Shaping a nanobody against a Bacillota HD domain protein

The surface this nanobody covers on its target, an HD domain-containing protein from Bacillota, combines a loop carrying histidine and arginine with helical stretches of aromatic, aliphatic and charged side chains. Nothing here rests on a binding measurement: every structure and every effect is a prediction.

The target sequence is: MDRLELIREKVDQEINKLQKEETRKFAYIHTYGVAQAAALLATIRKADVELACIAAMLHDIALYTENCPHAVHAKRSSEYAEKLLNETKAFTEEEVQIIRNVIAVHSDKMSRHDGTISEILKDADVLQHYLYNVNIKLSEKDNYRLFYLLEALEKIQNQK

The starting nanobody is: EVQLVESGGGLVQPGGSLRLSCAASGFTFSLYVMAWFRQAPGKEREFVAESLGKRLTLYGASVVGRFTMSRDDSKNTVYLQMNSLRAEDTAVYYCAAYDPLLYNEELFYWGQGTLVTVSS

Modelled complex:
């Protein structure tokens, strides 16, 4: 069983239930944009690409399944993810806890060093906002995290 | 061979001060983030401070305003000035180094640690 396709199918099912076309478009663009950024960062950082992608696909899921307030969306999405992953029976308890914990803290962009996969998800989330439109001014917390990421890219240019 | 050697730990009373040092060798010092972490008995390792070059220094919420990190590139050394110490600052303090582009905590370089005890 391809676990990425398994989770993608379930995420698509929940997004497709959203009534407004514009809400569905945003959900698809953000969800899979973050997943693609997470895959790139996980590859570069020699981390678990599959777990990073799954965490990214599920990181905002509660906004779509229960229309929860943004203030609690990370916690609610982590709860949904744990339930979903357990129901599939395709993940170990350790994998489920890694994904749950990473999602639970992903909205706190000012906190650092919450773990390798956690930093990937936080960076990917901010990077997706930036790459969606490089001309849009991001929030202060997103700019804070983006600054670290861009500094790392600048060091690559200076090493050549 | 990469080496990070912490020093300066010890026993101090609440409200007191200590200065920790970490001497680094075996890598290009200016290209790495240098960081301080700490671990109290029975607790997980906690971020304390980090420096990305000379432009950015970040602190953990529990120490901001009390601790100051600095670096001396001529000596490949970083410092942690700890003021207004509290009992909850008691921990083994570790120096760490990592490449900011290749962030992976399993690939960090770590020192052996220096014990700080804050006790009356």
């Amino acid at each position: 069983m391809d676990r990425l396709e398994l989770i993608r199918e379930k995420v698509d099912q929940e997004i497709n239930k959203l009534q407004k076309e514009e809400t569905r478009k945003f959900a698809y663009i953000h969800t899979y944009g973050v997943a693609q950024a997470a895959a790139l960062l996980a590859t570069i950082r020699k981390a678990d690409v599959e777990l990073a992608c799954i965490a990214a696909m599920l990181h905002d899921i509660a906004l779509y399944t229960e229309n929860c307030p943004h203030a609690v969306h990370a916690k609610r999405s982590s709860e949904y993810a744990e339930k979903l992953l357990n129901e599939t029976k395709a993940f170990t308890e350790e994998e489920v806890q890694i994904i749950r914990n990473v999602i639970a803290v992903h909205s706190d962009k000012m906190s650092r060093h919450d773990g390798t996969i956690s930093e990937i998800l936080k960076d990917a989330d901010v990077l997706q906002h930036y790459l969606y439109n490089v001309n849009i001014k991001l929030s202060e917390k997103d700019n804070y995290r983006l600054f670290y990421l861009l500094e790392a890219l600048e060091k690559i240019q200076n090493q050549k | 061979e990469v080496q990070l050697v912490e020093s300066g730990g010890g026993l101090v009373q609440p409200g007191g001060s200590l200065r920790l040092s970490c001497a680094a060798s075996g890598f290009t010092f200016s290209l790495y983030v240098m960081a301080w972490f700490r671990q109290a008995p029975g607790k997980e390792r906690e971020f304390v401070a980090e420096s990305l070059g000379k432009r950015l220094t970040l602190y953990g919420a529990s120490v901001v305003g009390r601790f100051t990190m600095s670096r001396d590139d001529s000596k490949n050394t970083v410092y942690l000035q700890m003021n207004s110490l509290r009992a909850e600052d008691t921990a083994v303090y570790y120096c760490a180094a990592y490449d900011p582009l290749l962030y992976n905590e399993e690939l960090f370089y770590w020192g052996q640690g220096t014990l700080v005890t804050v006790s009356s």

Residues are numbered sequentially along each chain, with no antibody numbering scheme. Every swap is in the nanobody, and each candidate is built from and compared with the template, the best design up to that point. At the outset, the nanobody's CDR2 lies against the target's helix around Tyr148, while CDR3 and two framework phenylalanines gather around the target's His113.

What happens when Leu56 goes to Met in CDR2 and Phe108 to Arg in CDR3? The result is a large predicted loss. In the template, Leu56 rests against the target's Phe147 and Tyr148, and Phe108 against its His113; the candidate cannot be placed reliably on the target. One swap makes a greasy side chain more flexible and the other trades a ring for a charge, but their effects cannot be separated.

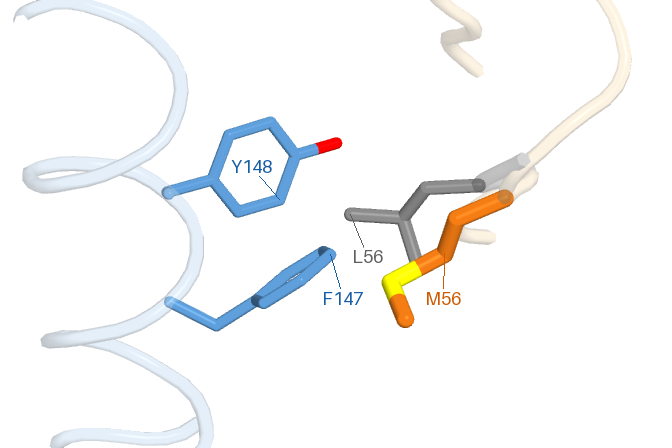
Leu56 to Met, laid onto the earlier design's pose, is shown by the target's Phe147 and Tyr148, with the old side chain gray, the new one orange and target residues blue. Throughout, dashed lines are the polar contacts of just the one model drawn; the description keeps to bonds found in a majority of the models.

How does Leu102 to Asp, in CDR3, fare? It is far less likely to bind, by the model. Leucine covers the target's Ile44, and with aspartate no dependable binding pose emerges. A carboxylate is probably costly to shield from water beside a nonpolar side chain.

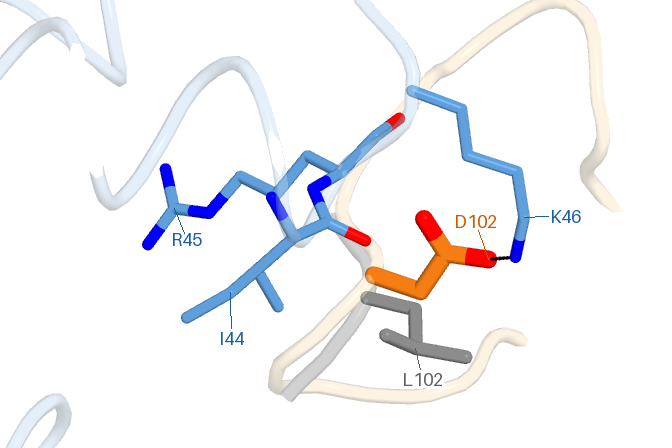
Leu102 to Asp is shown with the target's Ile44, Arg45 and Lys46.

What about the neighbouring position, with Leu101 to Asn? Predicted binding is essentially unchanged. Asparagine, close to leucine in size, keeps its contacts with the target's Ala152 and Ile156 and adds a hydrogen bond to the Ala152 backbone. Elsewhere, the nanobody's Glu50 loses its hydrogen bond to the target's Tyr148, so the changes may cancel. The template keeps leucine.

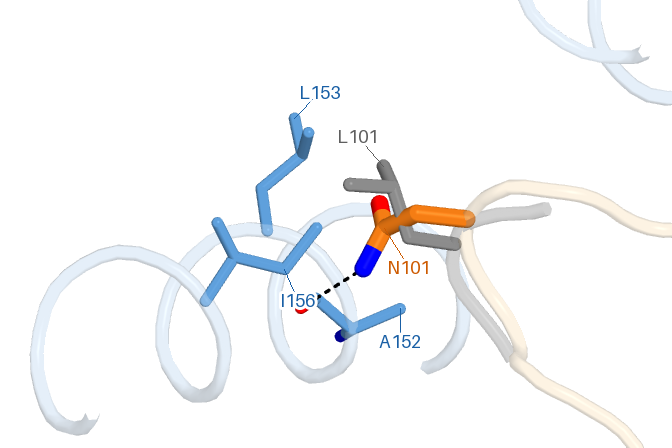
Leu101 to Asn is shown with the target's Ala152, Leu153 and Ile156.

Does Arg55 to Asn, in CDR2, make a difference? The two designs come out about level in the prediction, and the template stays. Arginine forms salt bridges with the target's Glu151 and Glu154, whereas asparagine makes no lasting contact. Meanwhile the nanobody's Leu52 reaches the target's Lys155, and its Pro100 reaches the target's Ala152. Either this packing compensates or the salt bridges contribute little, as is common where water competes for the charges.

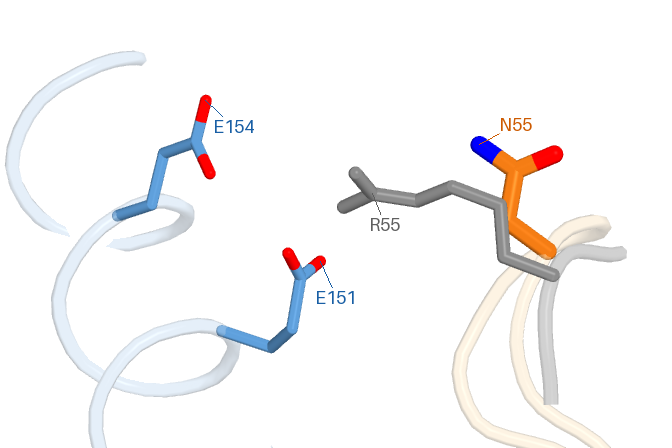
Arg55 to Asn is shown with the target's Glu151 and Glu154.

Where does Leu58 to Lys, also in CDR2, lead? Predicted binding is improved, and this candidate becomes the template. Leucine touches the target's Tyr144 and Tyr148; lysine keeps only Tyr144, while the nanobody's Arg55 settles against the target's Phe147. Lysine can lay its carbon chain on a ring and leave its charge in water, which may suit this spot, though the contacts do not clearly explain the gain.

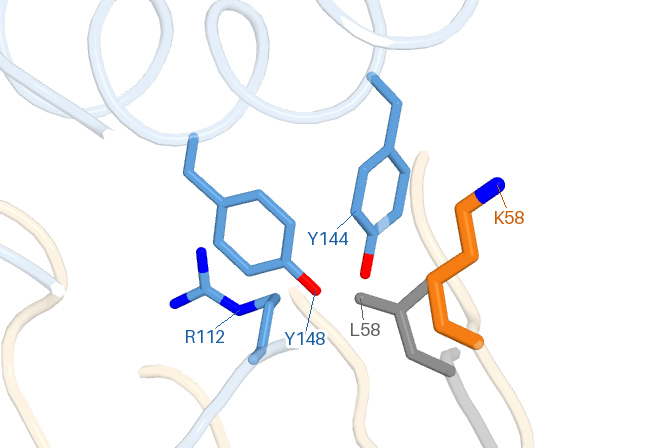
Leu58 to Lys is shown with the target's Arg112, Tyr144 and Tyr148.

What follows from Glu50 to Gln in CDR2? The candidate is far inferior by the score. Glutamate forms a salt bridge with the target's Arg112, hydrogen bonds with its His113 and Tyr148, and lies against the Tyr148 ring. With glutamine, the model finds no trustworthy arrangement of the complex. Since the two side chains have nearly the same shape, the negative charge is probably what matters.

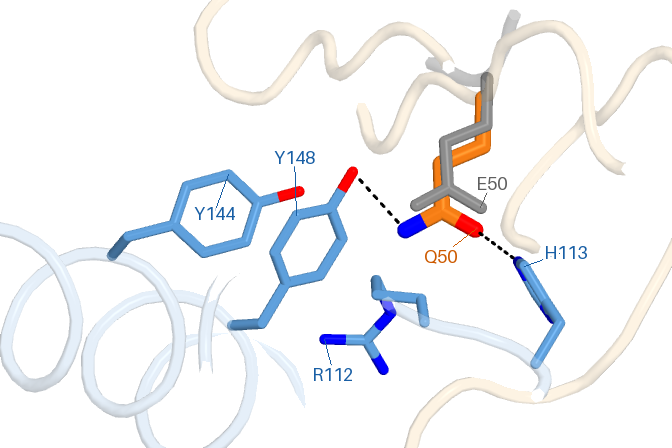
Glu50 to Gln is shown with the target's Arg112, His113, Tyr144 and Tyr148.

And if Tyr103 goes to Phe in CDR3? This brings a predicted loss. Tyrosine fits among the target's Arg45, His113, Thr116 and Glu119 and hydrogen bonds to His113. Phenylalanine retains only the packing on His113 and Glu119. Although the nanobody's Glu50 gains packing on that histidine, its Arg55 and Lys58 also shed contacts. The hydroxyl seems to help seat the ring in polar surroundings.

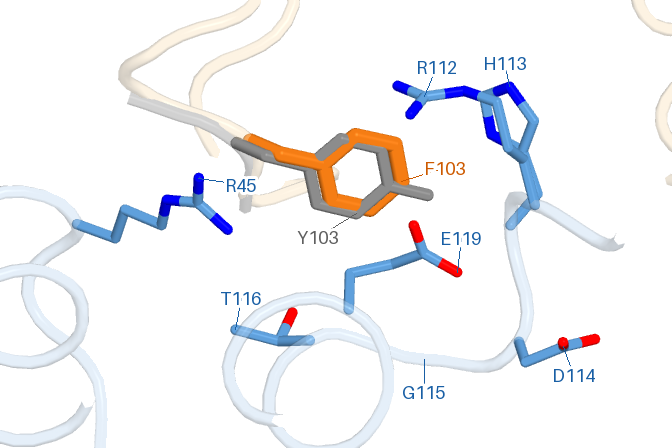
Tyr103 to Phe is shown with the target's Arg45, His113, Thr116, Glu119 and nearby residues.

How does Leu102 to Tyr compare? The prediction barely moves, so leucine stays. Tyrosine covers the target's Ile44 just as leucine does. Set beside the aspartate result, this suggests that the position needs nonpolar surface, which either a branched chain or a ring can supply.

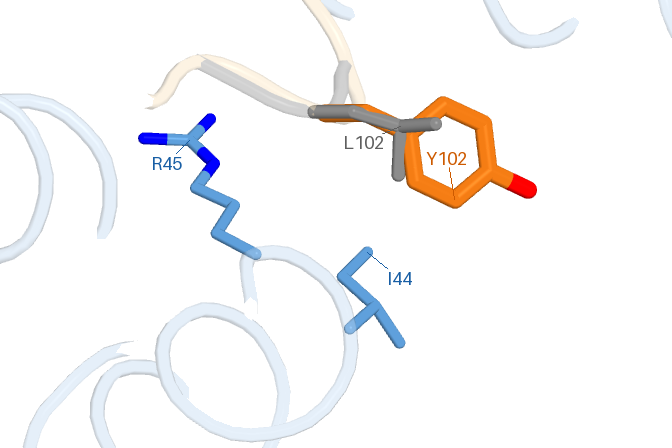
Leu102 to Tyr is shown with the target's Ile44 and Arg45.

Is the answer the same for Leu101 to Tyr? No, this candidate comes out behind in the prediction. In the current template, Leu101 touches the target's Ile44, Ala152 and Ile156, and its backbone hydrogen bonds to the target's Arg45. Tyrosine trades Ala152 for Leu153 and loses that bond, although the nanobody's Asn104 gains one to the target's Lys46 backbone. Because asparagine is tolerated here, the likely trouble is bulk that shifts the loop.

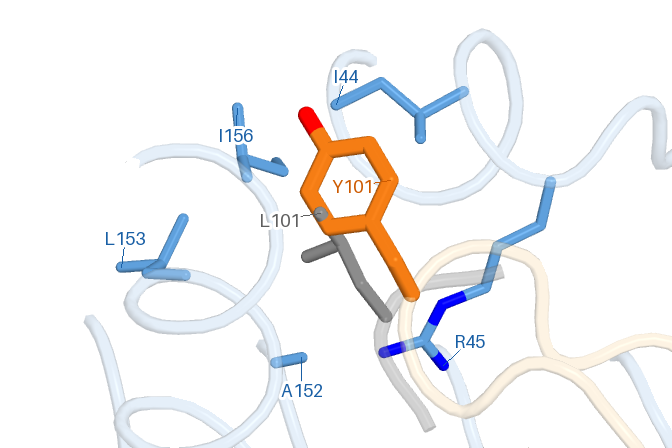
Leu101 to Tyr is shown with the target's Ile44, Arg45, Ala152, Leu153 and Ile156.

What does Pro100 to Ala do in CDR3? It leaves predicted binding about where it was, and the template is kept. Proline lies against the target's Tyr148; alanine gives up that contact but makes a backbone hydrogen bond to the target's Arg45. Proline's rigid ring thus appears dispensable.

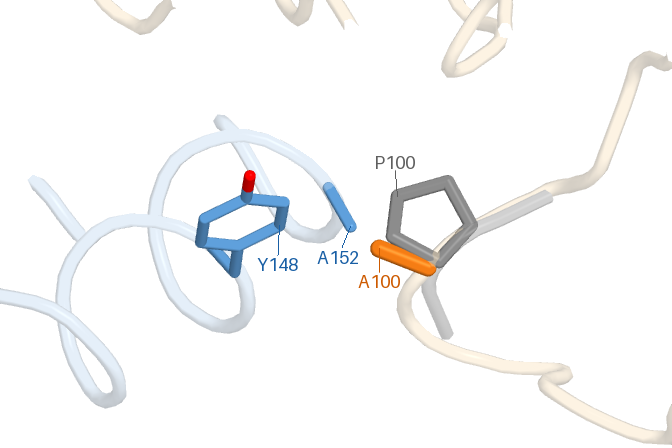
Pro100 to Ala is shown with the target's Tyr148 and Ala152.

How does the model respond to Phe108 to Leu? Predicted binding is sharply reduced. Phenylalanine presses against the target's His113, and with leucine the complex has no reliable pose. Leucine is also hydrophobic, so the size and flat face of the ring probably count. The earlier candidate with arginine here fits that reading, though it carries a second swap.

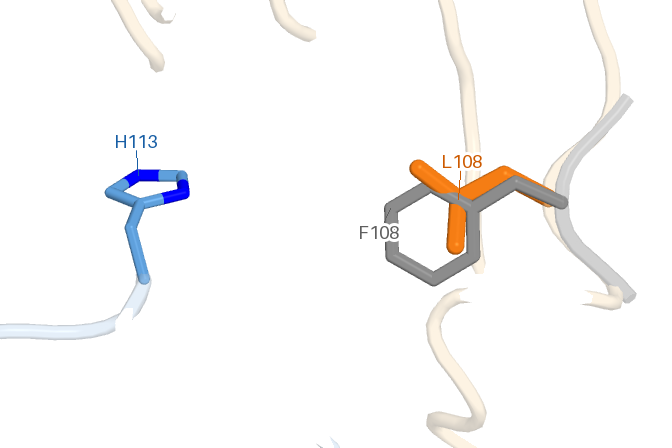
Phe108 to Leu is shown with the target's His113.

What comes of Leu52 to Phe in CDR2? The candidate is more likely to bind, by the model, and takes over as the template. Phenylalanine keeps leucine's contacts with the target's Tyr148 and Glu151 and extends to Ala152. The nanobody's Arg55 loses its salt bridge to the target's Glu151, and its Lys58 leaves the target's Tyr144. Fuller coverage of the helix apparently outweighs both losses.

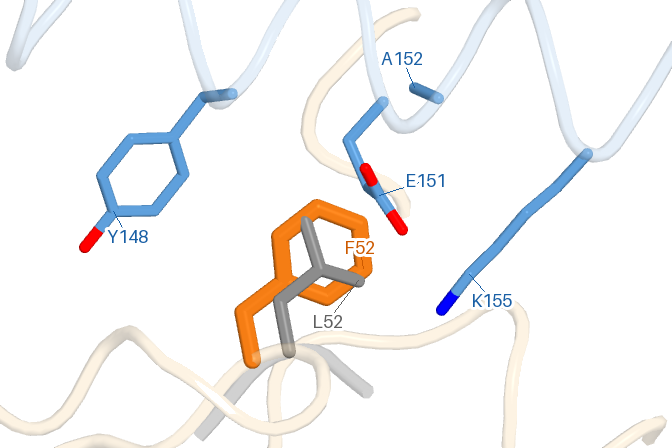
Leu52 to Phe is shown with the target's Tyr148, Glu151, Ala152 and Lys155.

What if Pro100 goes to Ile and Leu102 to Trp together? The pair falls far behind in the prediction. Isoleucine preserves the backbone bond to the target's Arg45 and the Tyr148 contact that proline makes in this template, and adds Leu149 and Ala152. Tryptophan still covers the target's Ile44, while the nanobody's Val33 loses touch with the target's Tyr148. These contacts do not explain so large a drop; crowding is possible, but neither swap can be singled out.

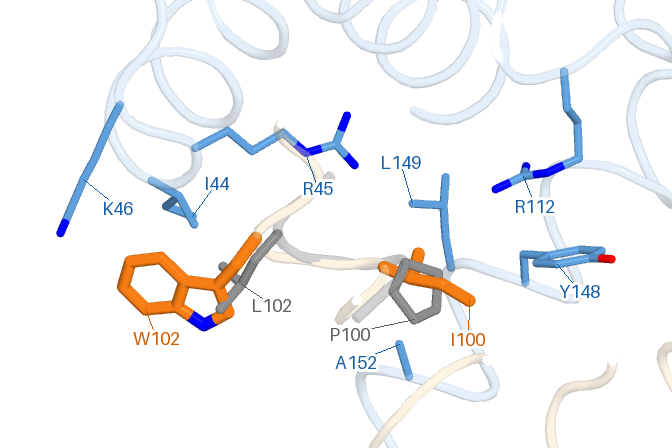
Pro100 to Ile and Leu102 to Trp are shown with the target's Ile44, Arg45, Tyr148, Leu149, Ala152 and nearby residues.

Does Leu31 to Phe, in CDR1, change anything? There is no clear predicted gain or loss, and leucine is retained. Both side chains rest on the target's Lys155 and Gln159. These flexible polar residues may offer a larger ring little extra to grip.

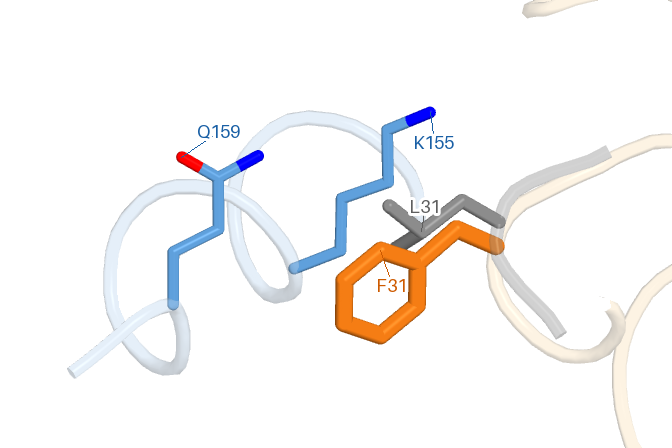
Leu31 to Phe is shown with the target's Lys155 and Gln159.

What is the effect of Ser30 to Gly in CDR1 along with Asp99 to Gly in CDR3? This candidate is much inferior by the score. Ser30 makes a backbone hydrogen bond to the target's Lys155, which glycine only grazes, and position 99 has no persistent target contact in either form. The nanobody's Pro100 lets go of the target's Arg45 and Tyr148 and moves onto Ala152, while its Leu31 and Glu50 gain some packing. Glycines may loosen the loops, but the share of each swap is unknown.

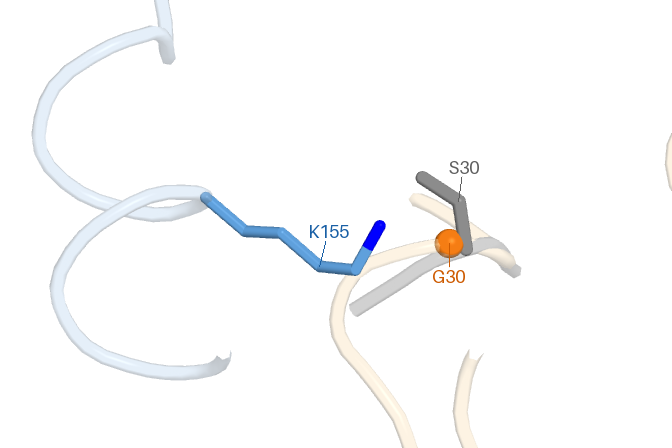
Ser30 to Gly is shown with the target's Lys155.

How do Phe52 to Trp and Tyr103 to Arg fare as a pair? Predicted binding is reduced. Tryptophan touches the same target residues as phenylalanine. Arginine forms salt bridges with the target's Glu119 and Asp123 and bonds to its Arg112 backbone, but gives up tyrosine's hydrogen bond to His113 and sits near the target's positive Arg45, Arg112 and Arg145. The nanobody's Val33 and Glu50 also lose hold of the target's Tyr148, despite new contacts elsewhere. Charge repulsion and tryptophan's bulk are both plausible causes.

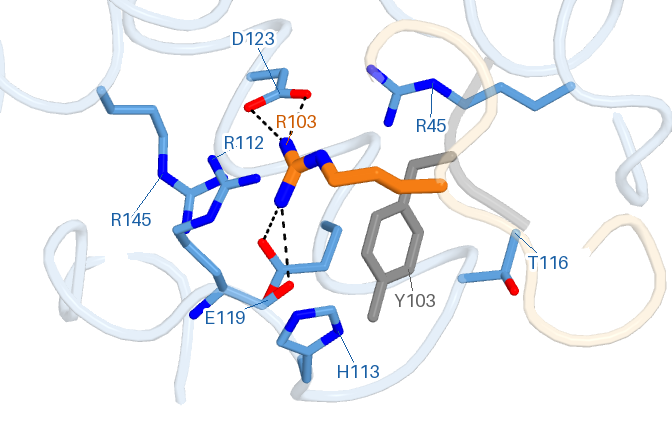
Tyr103 to Arg is shown with the target's Arg45, Arg112, His113, Glu119, Asp123 and Arg145.

What happens with Arg55 to Asn and Thr57 to Ile, both in CDR2? The result is a predicted gain, and both swaps enter the template. Arginine's contact with the target's Phe147 disappears, and neither asparagine nor either residue at position 57 holds a steady target contact, so the contacts leave the gain unexplained. The asparagine swap alone is neutral on an earlier template, but isoleucine is never tested alone, so neither can take the credit.

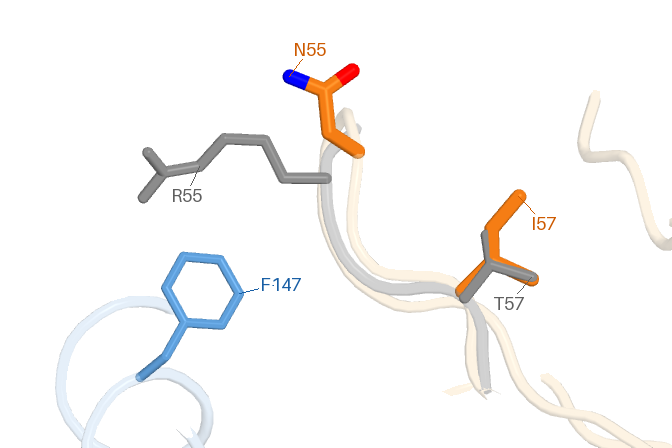
Arg55 to Asn and Thr57 to Ile are shown with the target's Phe147.

That candidate is the best overall, far superior to the start by the score and with a confidently predicted interface. It carries Leu52 to Phe, Arg55 to Asn, Thr57 to Ile and Leu58 to Lys, all in CDR2. In this model, Phe52 also reaches the target's Phe147, and Lys58 hydrogen bonds to the backbone of the target's Met110.

The final sequence is: EVQLVESGGGLVQPGGSLRLSCAASGFTFSLYVMAWFRQAPGKEREFVAESFGKNLIKYGASVVGRFTMSRDDSKNTVYLQMNSLRAEDTAVYYCAAYDPLLYNEELFYWGQGTLVTVSS

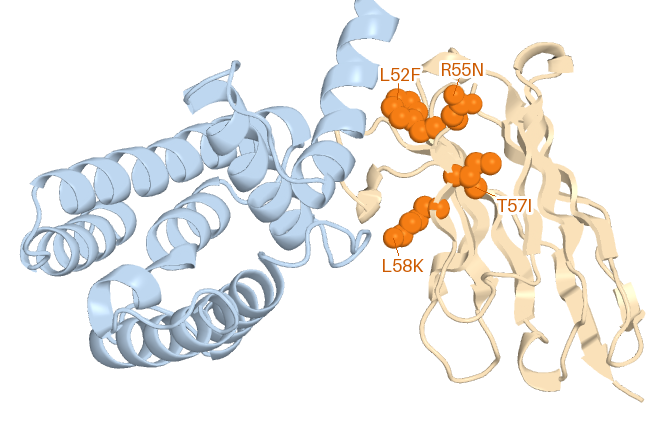
The whole final complex is shown with the target pale blue, the nanobody pale orange and the side chains that differ from the start as orange spheres.

For this target, the predictions favor a binder that closely surrounds His113 and its neighbour Arg112. On the nanobody, that means a negative charge at position 50, a hydroxyl-bearing ring at 103 and an aromatic ring at 108, alongside the untested Phe37, Phe47 and Tyr98. They also favor phenylalanine at 52 against the target's Tyr148 helix, lysine at 58, a medium-sized side chain at 101 and nonpolar cover from 102 over the target's Ile44. Positions 31 and 55 look more forgiving.

The predictions argue against neutralizing Glu50, removing the hydroxyl of Tyr103 or the ring of Phe108, and placing aspartate at 102 or a bulky ring at 101. With less certainty, since the swaps come in pairs, they also discourage enlarging 100 and 102 together, putting glycines at 30 and 99, and combining tryptophan at 52 with arginine at 103.